Antibody variants against the UPF0125 protein EHM84_08790

An arginine on a loop just beyond a short helix marked this site on the UPF0125 protein EHM84_08790, from Gammaproteobacteria. Around it lay prolines, small nonpolar side chains, two glutamates and a second arginine.

Target sequence: MERPDASRSFVRVVYALPDRQEIVDVAAEPDMSVATAVERSGLVKRFPEIATRPLACAIFGQPAALARKVRPGDRVEILRPLSIDPKEQRRQAAARSRARPKAQ

Starting antibody Fv: VH: EVQLVQSGAEVKKPGESLKISCKGSGYNFAKGGIGWVRQMPGKGLEWMGLILIEYNEIEYSPSFQGQVTISADKSITTAYLQWSSLKASDTAMYYCARADLIRPGALDSWGQGTLVTVSS VL: DIVMTQTPLSSPVTLGQPASISCRSSQSLLYLFNLHKLSWLQQRPGQPPRLLIYEASKRASGVPDRFSGSGAGTDFTLKISRVEAEDVGVYYCMQYVDTPPTFGGGTKVEIK

This is the structural model for those sequences.
């Protein structure tokens, strides 16, 4: 018979804003998904802009689908799809322009 | 009432620059998003990108990354779509649409469209 | 990218008869809160698109109740219970669960 590990009883959900992080601990449950953890965090209700764009999440920096199962102790990040700073965005655009074939 | 009013039709030559506009009214412009959608003649709809106004955060479709620039000016409640060098293949109808916080991501109000014709 | 497949491509319908349009996605459109991020848009001839249905089944403001949406997962349906002349146009499904948002190819509803 399995018992829950009481020493690891939650999943941490994080939303990084430009100037701060919002962190909520959610009680861990068997078969809990990334989606359920995000739902129970209340962060979407507190930050409605999350829902205006496709939702992207990561666990310890690795992309995680909403259906993926979480484990106690996991850190789920709600990502901002355009978290590239303006300098990096300009660098990527410039590099793409330089990759175009030369005129005939 | 929510309205998105776009700039007028454009006739351009290949290689010219262009900036078209979408002015929003009747809602809190800063708290929403504006998406841009292309419709080529006789074709369906293609999502180009979205700007979330409050944080000036822009998401492009991979097909349009580096091909256009999306921007906004909160002080005049206006979003923009911009080309540095037009191609004949850019000939299309361009729509702006609001990504509302209440119906998030649903594109719930649409501009009238801006017809861009690029020909020599 | 999530591929959205609409059928039929064209739906000629006798006035007053029902129409049914199918949209199938290559991946689940399930979002948070057991919601599906699937919209239906109507584009009448010469007009911009208009939101009809959001979150798979919710009618947008001002949309007549003869329009209804249903479905879950990867299979979605728009129904028009009794087609009227003003319903002529092209109907698109759109997903906004994953980036980039994508549209179906469209279904033309016309009176025969």
């Amino acid at each position: 018979m399995e018992r829950p590990d009481a020493s690891r009883s939650f999943v941490r959900v994080v939303y990084a804003l430009p100037d701060r992080q919002e962190i909520v601990d959610v009680a861990a449950e068997p078969d809990m998904s990334v989606a359920t953890a995000v739902e129970r965090s209340g962060l979407v209700k507190r930050f409605p802009e999350i829902a205006t764009r496709p939702l992207a999440c990561a666990i310890f920096g690795q992309p995680a689908a909403l259906a993926r199962k979480v484990r106690p102790g996991d850190r789920v990040e709600i990502l901002r799809p355009l978290s590239i700073d303006p300098k990096e965005q300009r660098r990527q655009a410039a590099a793409r322009s330089r990759a175009r074939p030369k005129a005939q | 009432e929510v309205q998105l009013v776009q700039s007028g039709a454009e006739v351009k030559k290949p290689g010219e620059s262009l900036k078209i506009s979408c002015k929003g009214s009747g809602y809190n412009f800063a708290k929403g998003g504006i998406g841009w959608v292309r419709q080529m003649p006789g074709k369906g709809l293609e999502w180009m990108g979205l700007i979330l106004i409050e944080y000036n955060e822009i998401e492009y479709s991979p097909s349009f990354q580096g091909q256009v620039t999306i921007s906004a000016d909160k002080s005049i409640t206006t979003a923009y779509l911009q080309w540095s060098s037009l191609k004949a293949s850019d000939t299309a109808m361009y729509y702006c649409a609001r990504a509302d916080l209440i119906r998030p991501g649903a594109l719930d109000s649409w501009g009238q469209g801006t017809l861009v014709t690029v020909s020599s | 990218d999530i591929v959205m497949t609409q059928t039929p491509l064209s739906s000629p319908v006798t006035l007053g008869q029902p129409a049914s349009i199918s949209c199938r996605s290559s991946q689940s459109l399930l979002y948070l809160f057991n919601l599906h991020k699937l919209s239906w848009l109507q584009q009448r001839p010469g007009q911009p698109p208009r939101l009809l249905i959001y979150e798979a089944s919710k009618r947008a403001s001002g949309v007549p109740d003869r329009f209804s949406g249903s479905g879950a997962g990867t299979d979605f349906t728009l129904k028009i219970s009794r087609v009227e002349a003003e319903d002529v146009g092209v109907y698109y499904c759109m997903q906004y669960v994953d980036t980039p948002p994508t549209f179906g190819g469209g279904t033309k509803v016309e009176i025969k």

Residues were numbered sequentially along each chain. At the start, heavy-chain Leu52 lay against that arginine, target Arg53, and heavy-chain Glu57 formed a salt bridge with target Arg80. The third heavy-chain loop covered the short helix, while the first light-chain loop lay over target Glu39 and Leu55. All structures and binding effects described here were computed, and confirming them would take experiments.

Design 1. Versus the starting design, the variant with light-chain Y31F and P101V was predicted to be the weaker binder. Light-chain Tyr31 had rested against target Ala51 and Leu55, while light-chain Pro101 had grazed target Pro54. Phenylalanine kept the ring and dropped the hydroxyl, but the variant could not be placed reliably, so the cause stayed open.

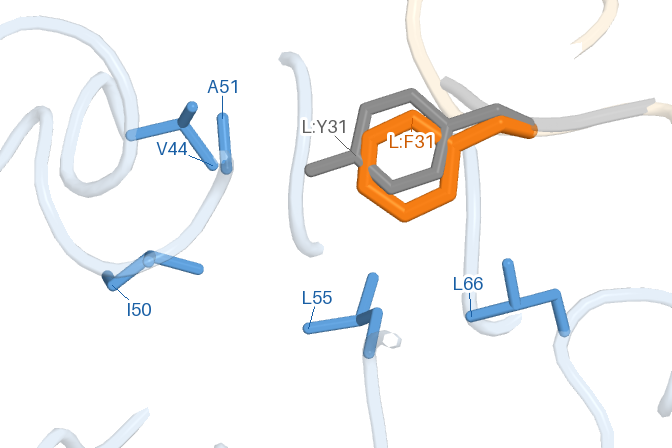
Light-chain Y31F laid onto the earlier pose near target Ala51 and Leu55, with the old side chain gray, the new one orange and target residues blue. Only one of the repeated predictions is pictured each time, with dashes for its possible hydrogen bonds; the discussion ignores those that don't recur across predictions.

Design 2. Introducing light-chain Y31D and P101R lowered the predicted affinity. No trustworthy model of the complex emerged. Aspartate put a short, charged group where a ring had covered target Ala51 and Leu55, plausibly a poor match for those nonpolar residues, although the arginine arrived at the same time.

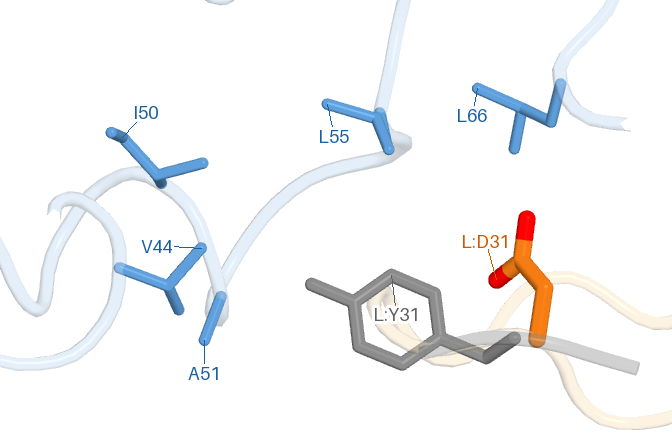
Light-chain Y31D beside target Ile50, Ala51 and Leu55.

Design 3. The computed affinity with heavy-chain I58M and light-chain L32Q trailed that of the running best, still the starting design. Heavy-chain Ile58 had met target Leu82, and light-chain Leu32 had nestled among target Ala35, Val38, Glu39 and Leu55. A polar amide may have suited that largely greasy patch poorly, but the new pose was too uncertain to tell.

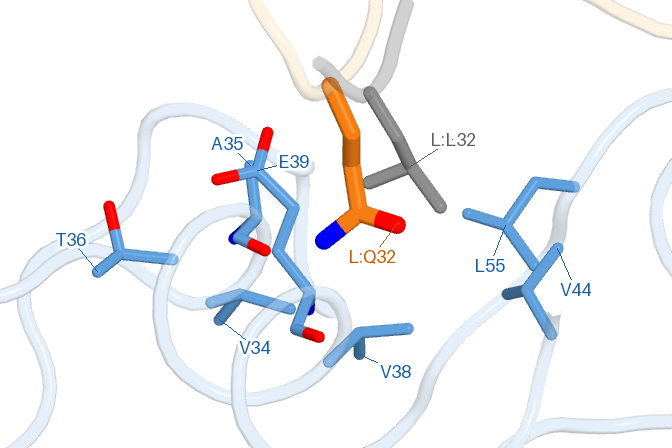
Light-chain L32Q laid onto the earlier pose, with target Ala35, Val38, Glu39 and Leu55.

Design 4. Versus the running best, the variant with heavy-chain Y55F and I102E was predicted to be the stronger binder, and both mutations were carried forward. Heavy-chain Tyr55, in the second loop, had only skimmed the target; in a shifted pose, phenylalanine settled against target Pro18 and Glu49. Losing the hydroxyl may have let the ring sit closer. Heavy-chain position 102 made no consistent contact before or after, though an indirect contribution remained possible.

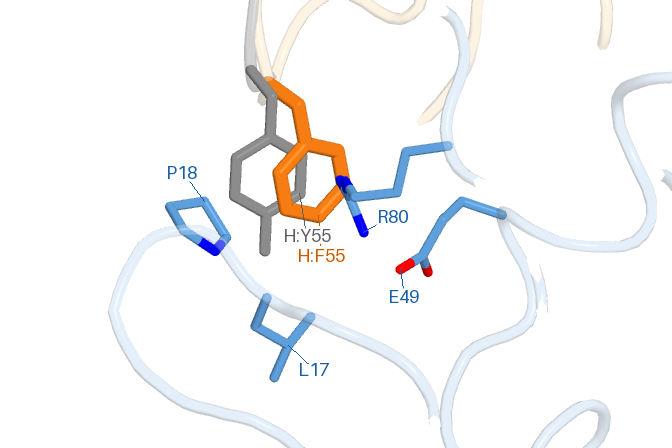
Heavy-chain Y55F beside target Leu17, Pro18, Glu49 and Arg80.

Design 5. Introducing light-chain Y96M and P101W lowered the modelled affinity. In the third light-chain loop, methionine gave up a faint contact with target Pro54, and tryptophan leaned on target Thr52 where proline had by then been pressing on target Pro54. Light-chain Tyr31 and Lys37 both gained contacts with target Ala51, so the contacts did not readily explain the decline.

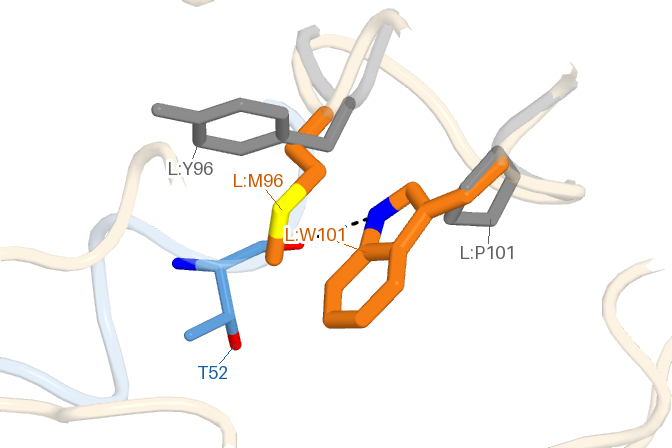
Light-chain P101W and Y96M near target Thr52, with the old binder laid onto the new pose.

Design 6. The predicted affinity with heavy-chain I58M and light-chain K37S fell far below that of the running best. Heavy-chain Ile58 had brushed target Pro81 and Leu82, and light-chain Lys37 had just reached target Ala51. Such slight contacts did not account for so large a loss, and the variant gave no dependable pose to inspect.

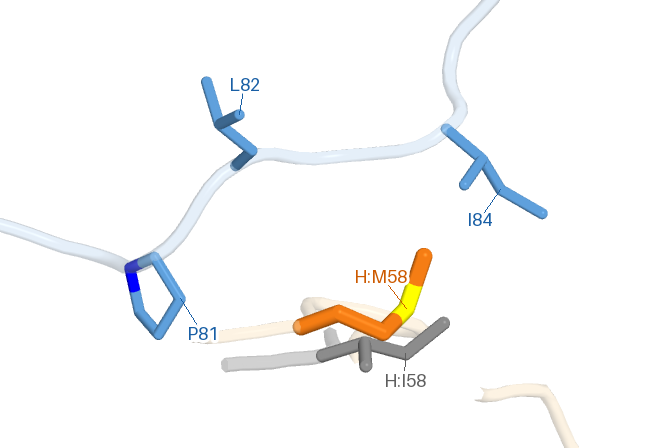
Heavy-chain I58M beside target Pro81, Leu82 and Ile84.

Design 7. Versus the running best, the variant with heavy-chain P104I and light-chain D98V was expected to bind far more weakly. Heavy-chain Pro104 had sat against target Ala51 and Thr52, and light-chain Asp98 at the edge of target Pro54. Both replacements branched close to the backbone and might have strained their loops, but no reliable structure was available to check this.

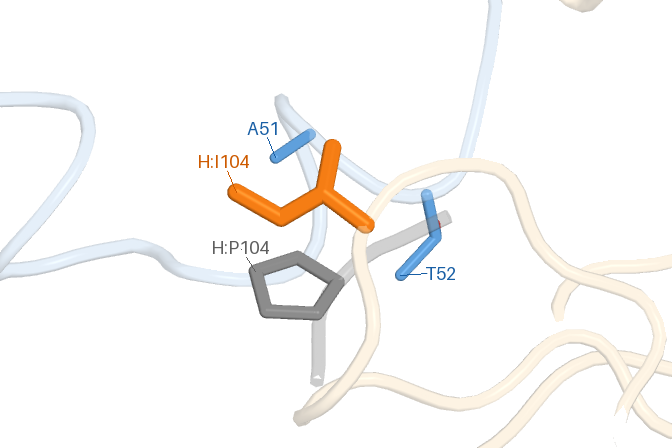
Heavy-chain P104I beside target Ala51 and Thr52.

Design 8. Introducing heavy-chain P104L and light-chain V97I raised the predicted affinity, giving a new running best. Heavy-chain Leu104 kept the contact with target Ala51 but not Thr52, while light-chain Ile97 stayed peripheral. As the pose moved, heavy-chain Glu57 gained a salt bridge to target Arg53, light-chain Tyr31 met target Ala51, and light-chain Lys37 hydrogen-bonded to that alanine's backbone. These gains perhaps outweighed the lost packing of heavy-chain Leu52 against target Arg53 and light-chain Pro101 against target Pro54.

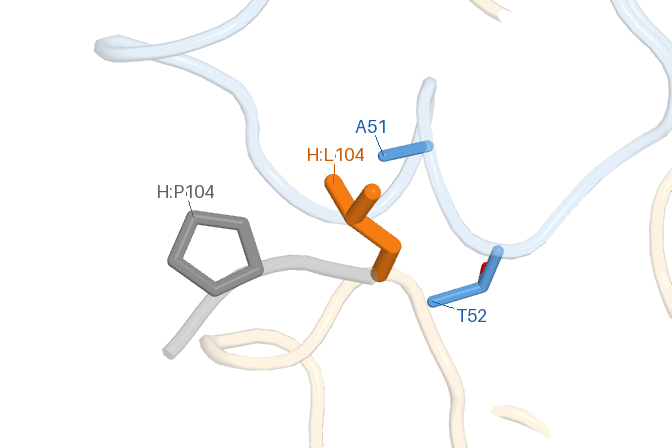
Heavy-chain P104L beside target Ala51 and Thr52.

Design 9. The computed affinity with heavy-chain L101F and light-chain P101R exceeded that of the running best, and both were kept. The phenylalanine covered target Pro48, Glu49 and Thr52, as leucine had. The arginine, replacing a proline no longer in steady contact, hydrogen-bonded to the backbone of target Thr52, and heavy-chain Glu57 added packing against target Arg53. A long hydrogen-bond donor probably suited the end of the helix, where backbone carbonyls tend to be free. P101R had also appeared in design 2, but alongside Y31D and on an earlier background.

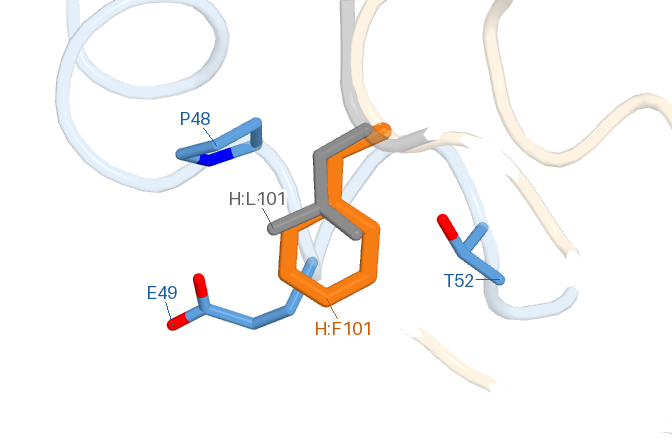
Heavy-chain L101F beside target Pro48, Glu49 and Thr52.

Design 10. Versus the running best, the variant with heavy-chain F101L and light-chain F33Y was predicted to bind about equally well, and it was not adopted. The restored leucine touched target Pro48 and Glu49 but not Thr52. The tyrosine kept the backbone hydrogen bond and packing with target Glu39 but lost target Val44. This hinted that the arginine mattered more in design 9, unless F33Y masked a cost of the reversal.

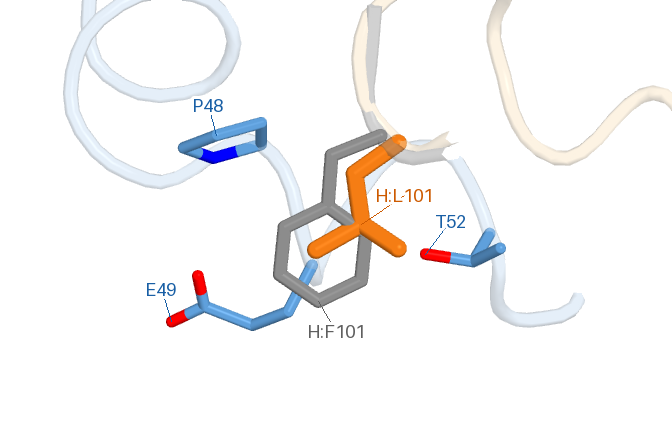
Heavy-chain F101L beside target Pro48, Glu49 and Thr52.

Design 11. Introducing heavy-chain G105Q and light-chain Y31S sharply lowered the predicted affinity. The complex could not be modelled with confidence. Serine was probably too small to cover target Ala51 and Leu55 as the ring had, and glutamine may have crowded the spot where glycine had grazed target Thr52.

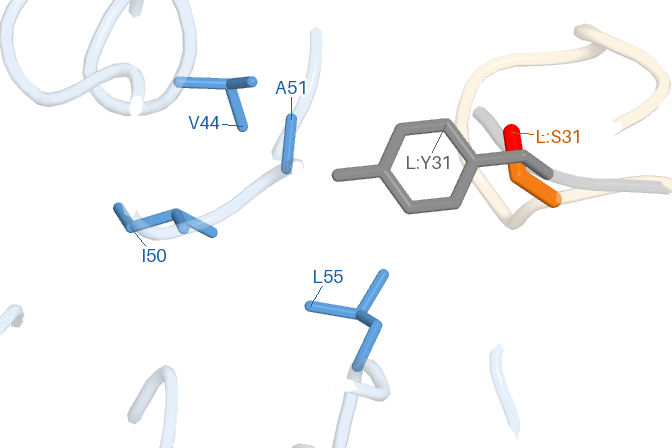
Light-chain Y31S laid onto the earlier pose, with target Ala51 and Leu55.

Design 12. The modelled affinity with light-chain K37Y and D98Q lagged far behind that of the running best. Light-chain Lys37 had donated a hydrogen bond to the backbone of target Ala51, whereas light-chain Asp98 had scarcely reached target Pro54. A rigid ring may have been unable to reproduce the flexible lysine's bond, though the variant's placement was uncertain.

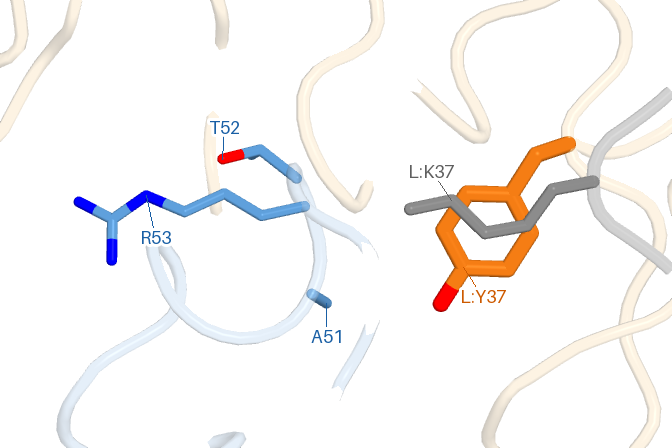
Light-chain K37Y beside target Ala51, Thr52 and Arg53.

Design 13. Versus the running best, the variant with heavy-chain L104I and light-chain L32H was predicted to be a much weaker binder. It yielded no convincing pose. Light-chain Leu32 had fitted among target Ala35, Glu39, Leu55 and Leu66, where histidine was perhaps too polar. Isoleucine at heavy-chain position 104, beside target Ala51, had also accompanied the large loss in design 7, so either mutation could have been responsible.

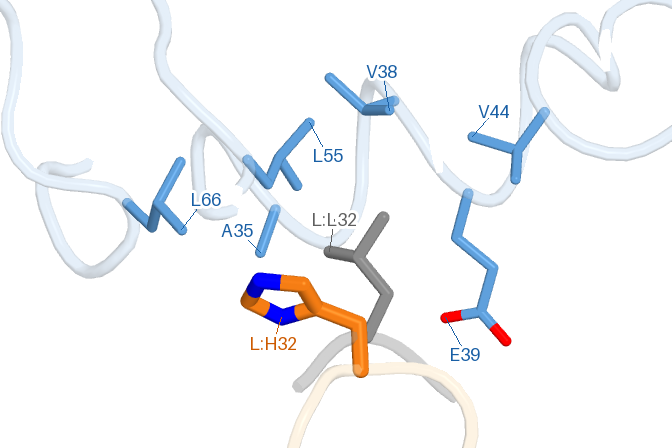
Light-chain L32H beside target Ala35, Glu39, Leu55 and Leu66.

Design 14. Introducing heavy-chain E57Y and G105T reduced the computed affinity. The salt bridges from heavy-chain Glu57 to target Arg53 and Arg80 disappeared. In a shifted pose, tyrosine lay against target Glu49, Thr52 and Pro81 and hydrogen-bonded to that threonine, while heavy-chain Thr105 made only glancing contacts. The new packing apparently failed to make up for the lost charge pairing.

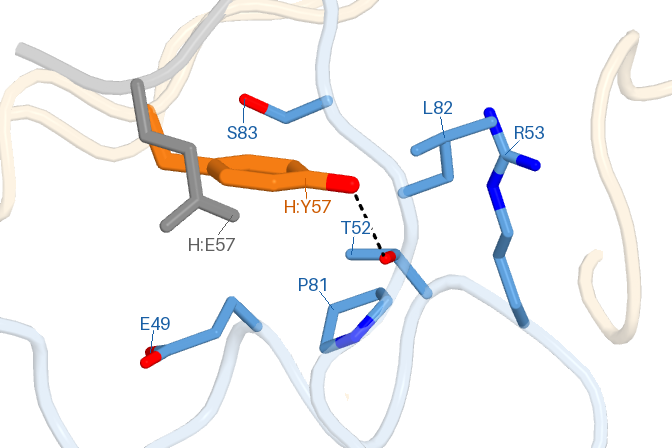
Heavy-chain E57Y near target Glu49, Thr52, Arg53 and Pro81, with the old binder laid onto the new pose.

Design 15. The predicted affinity with heavy-chain L52D and light-chain D98F fell far short of that of the running best. Heavy-chain Leu52 had rested on target Thr52 and Arg53. After a shift in pose, heavy-chain Asp52 and Glu54 both formed salt bridges to that arginine, while heavy-chain Glu57 lost its own. Light-chain Phe98 found no lasting partner. The added acid may have disrupted a better arrangement around the arginine.

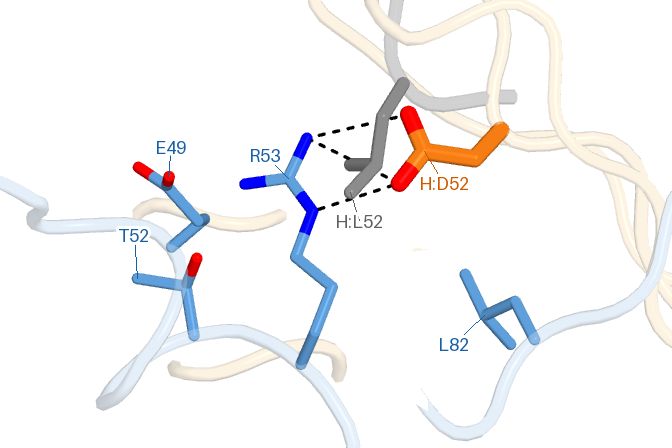
Heavy-chain L52D beside target Glu49, Thr52 and Arg53.

Design 16. Versus the running best, the variant with heavy-chain F55R and light-chain L32V was expected to be the weaker binder. The arginine replaced a ring lying on target Glu49 and came close to target Arg20, where like charges probably repelled. The shorter valine kept target Ala35, Glu39 and Leu55 but no longer reached target Leu66. Both changes could have contributed.

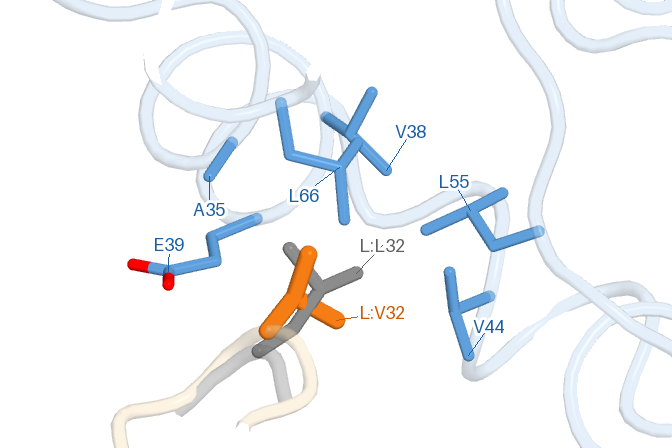
Light-chain L32V beside target Ala35, Glu39, Leu55 and Leu66.

Design 17. Introducing heavy-chain F101Y and light-chain L32F lowered the predicted affinity. The tyrosine preserved the contacts with target Pro48, Glu49 and Thr52. Light-chain Phe32 traded target Glu39 and Leu66 for Val38 and Val44, and light-chain Phe33 lost its backbone hydrogen bond to target Glu39, suggesting that the extra bulk displaced the loop. Heavy-chain Glu54 also came near the similarly charged target Glu49.

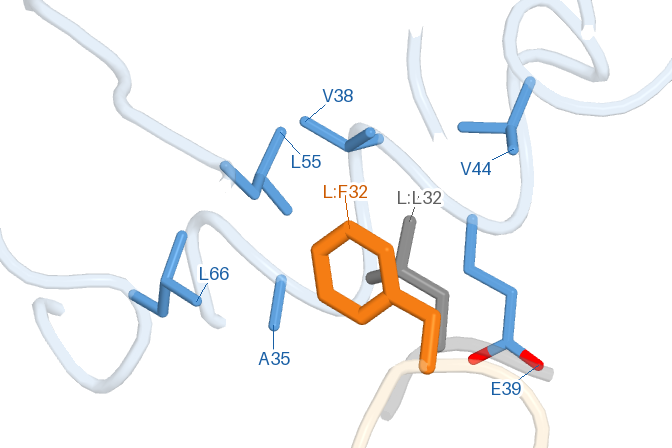
Light-chain L32F beside target Val38, Glu39, Val44 and Leu66.

Design 18. The computed affinity with light-chain Y31G and T99L trailed that of the running best by a wide margin. Glycine left no side chain to cover target Ala51 and Leu55, and heavy-chain Glu57 lost its packing against target Arg53. Light-chain Leu99 met target Pro54 more fully than threonine had, so the missing ring seemed the likelier cause.

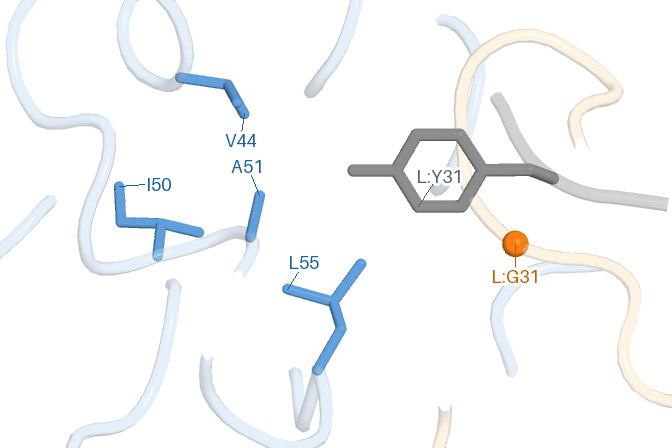
Light-chain Y31G beside target Ile50, Ala51 and Leu55.

Design 9 was the best overall and was predicted to bind far better than the start. It carried heavy-chain Y55F, L101F, I102E and P104L, with light-chain V97I and P101R.

Final sequence: VH: EVQLVQSGAEVKKPGESLKISCKGSGYNFAKGGIGWVRQMPGKGLEWMGLILIEFNEIEYSPSFQGQVTISADKSITTAYLQWSSLKASDTAMYYCARADFERLGALDSWGQGTLVTVSS VL: DIVMTQTPLSSPVTLGQPASISCRSSQSLLYLFNLHKLSWLQQRPGQPPRLLIYEASKRASGVPDRFSGSGAGTDFTLKISRVEAEDVGVYYCMQYIDTPRTFGGGTKVEIK

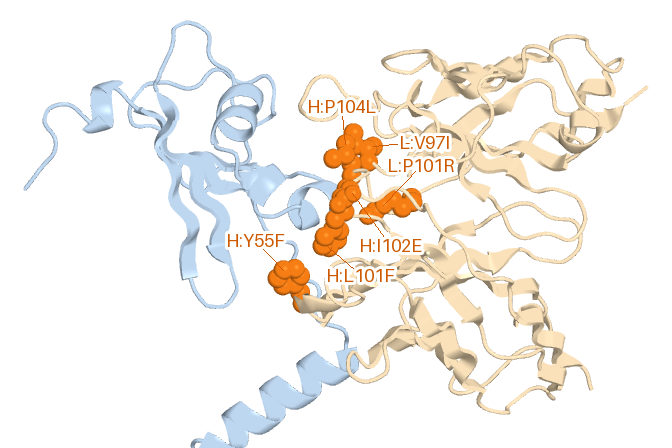
The whole final complex, with the target pale blue, the binder pale orange and side chains that differ from the start as orange spheres.

The predictions favored nonpolar cover around target Ala51 and Leu55, supplied by the first light-chain loop. That meant tyrosine at light-chain position 31, leucine at 32, and an aromatic residue at 33 with its backbone bonded to target Glu39. They also favored long donors, light-chain Lys37 and Arg101, reaching the backbone of target Ala51 and Thr52.

On the heavy chain, the preferred arrangement paired Glu57 with target Arg53 and Arg80. Heavy-chain Leu52 lay against target Thr52 and Arg53, and heavy-chain Ile58 made a backbone hydrogen bond to target Ser83. The short target helix was best covered by nonpolar residues: phenylalanine at heavy-chain position 55, phenylalanine or perhaps leucine at 101, and leucine at 104.

The predictions argued against replacing light-chain Tyr31, Leu32 or Lys37, even with a close relative at the first two. At heavy-chain positions, they disfavored an acid at 52, arginine at 55, loss of the acid at 57, methionine at 58, isoleucine at 104 and larger residues in place of glycine at 105. Because every design changed two residues, each of these preferences remained an inference from paired mutations.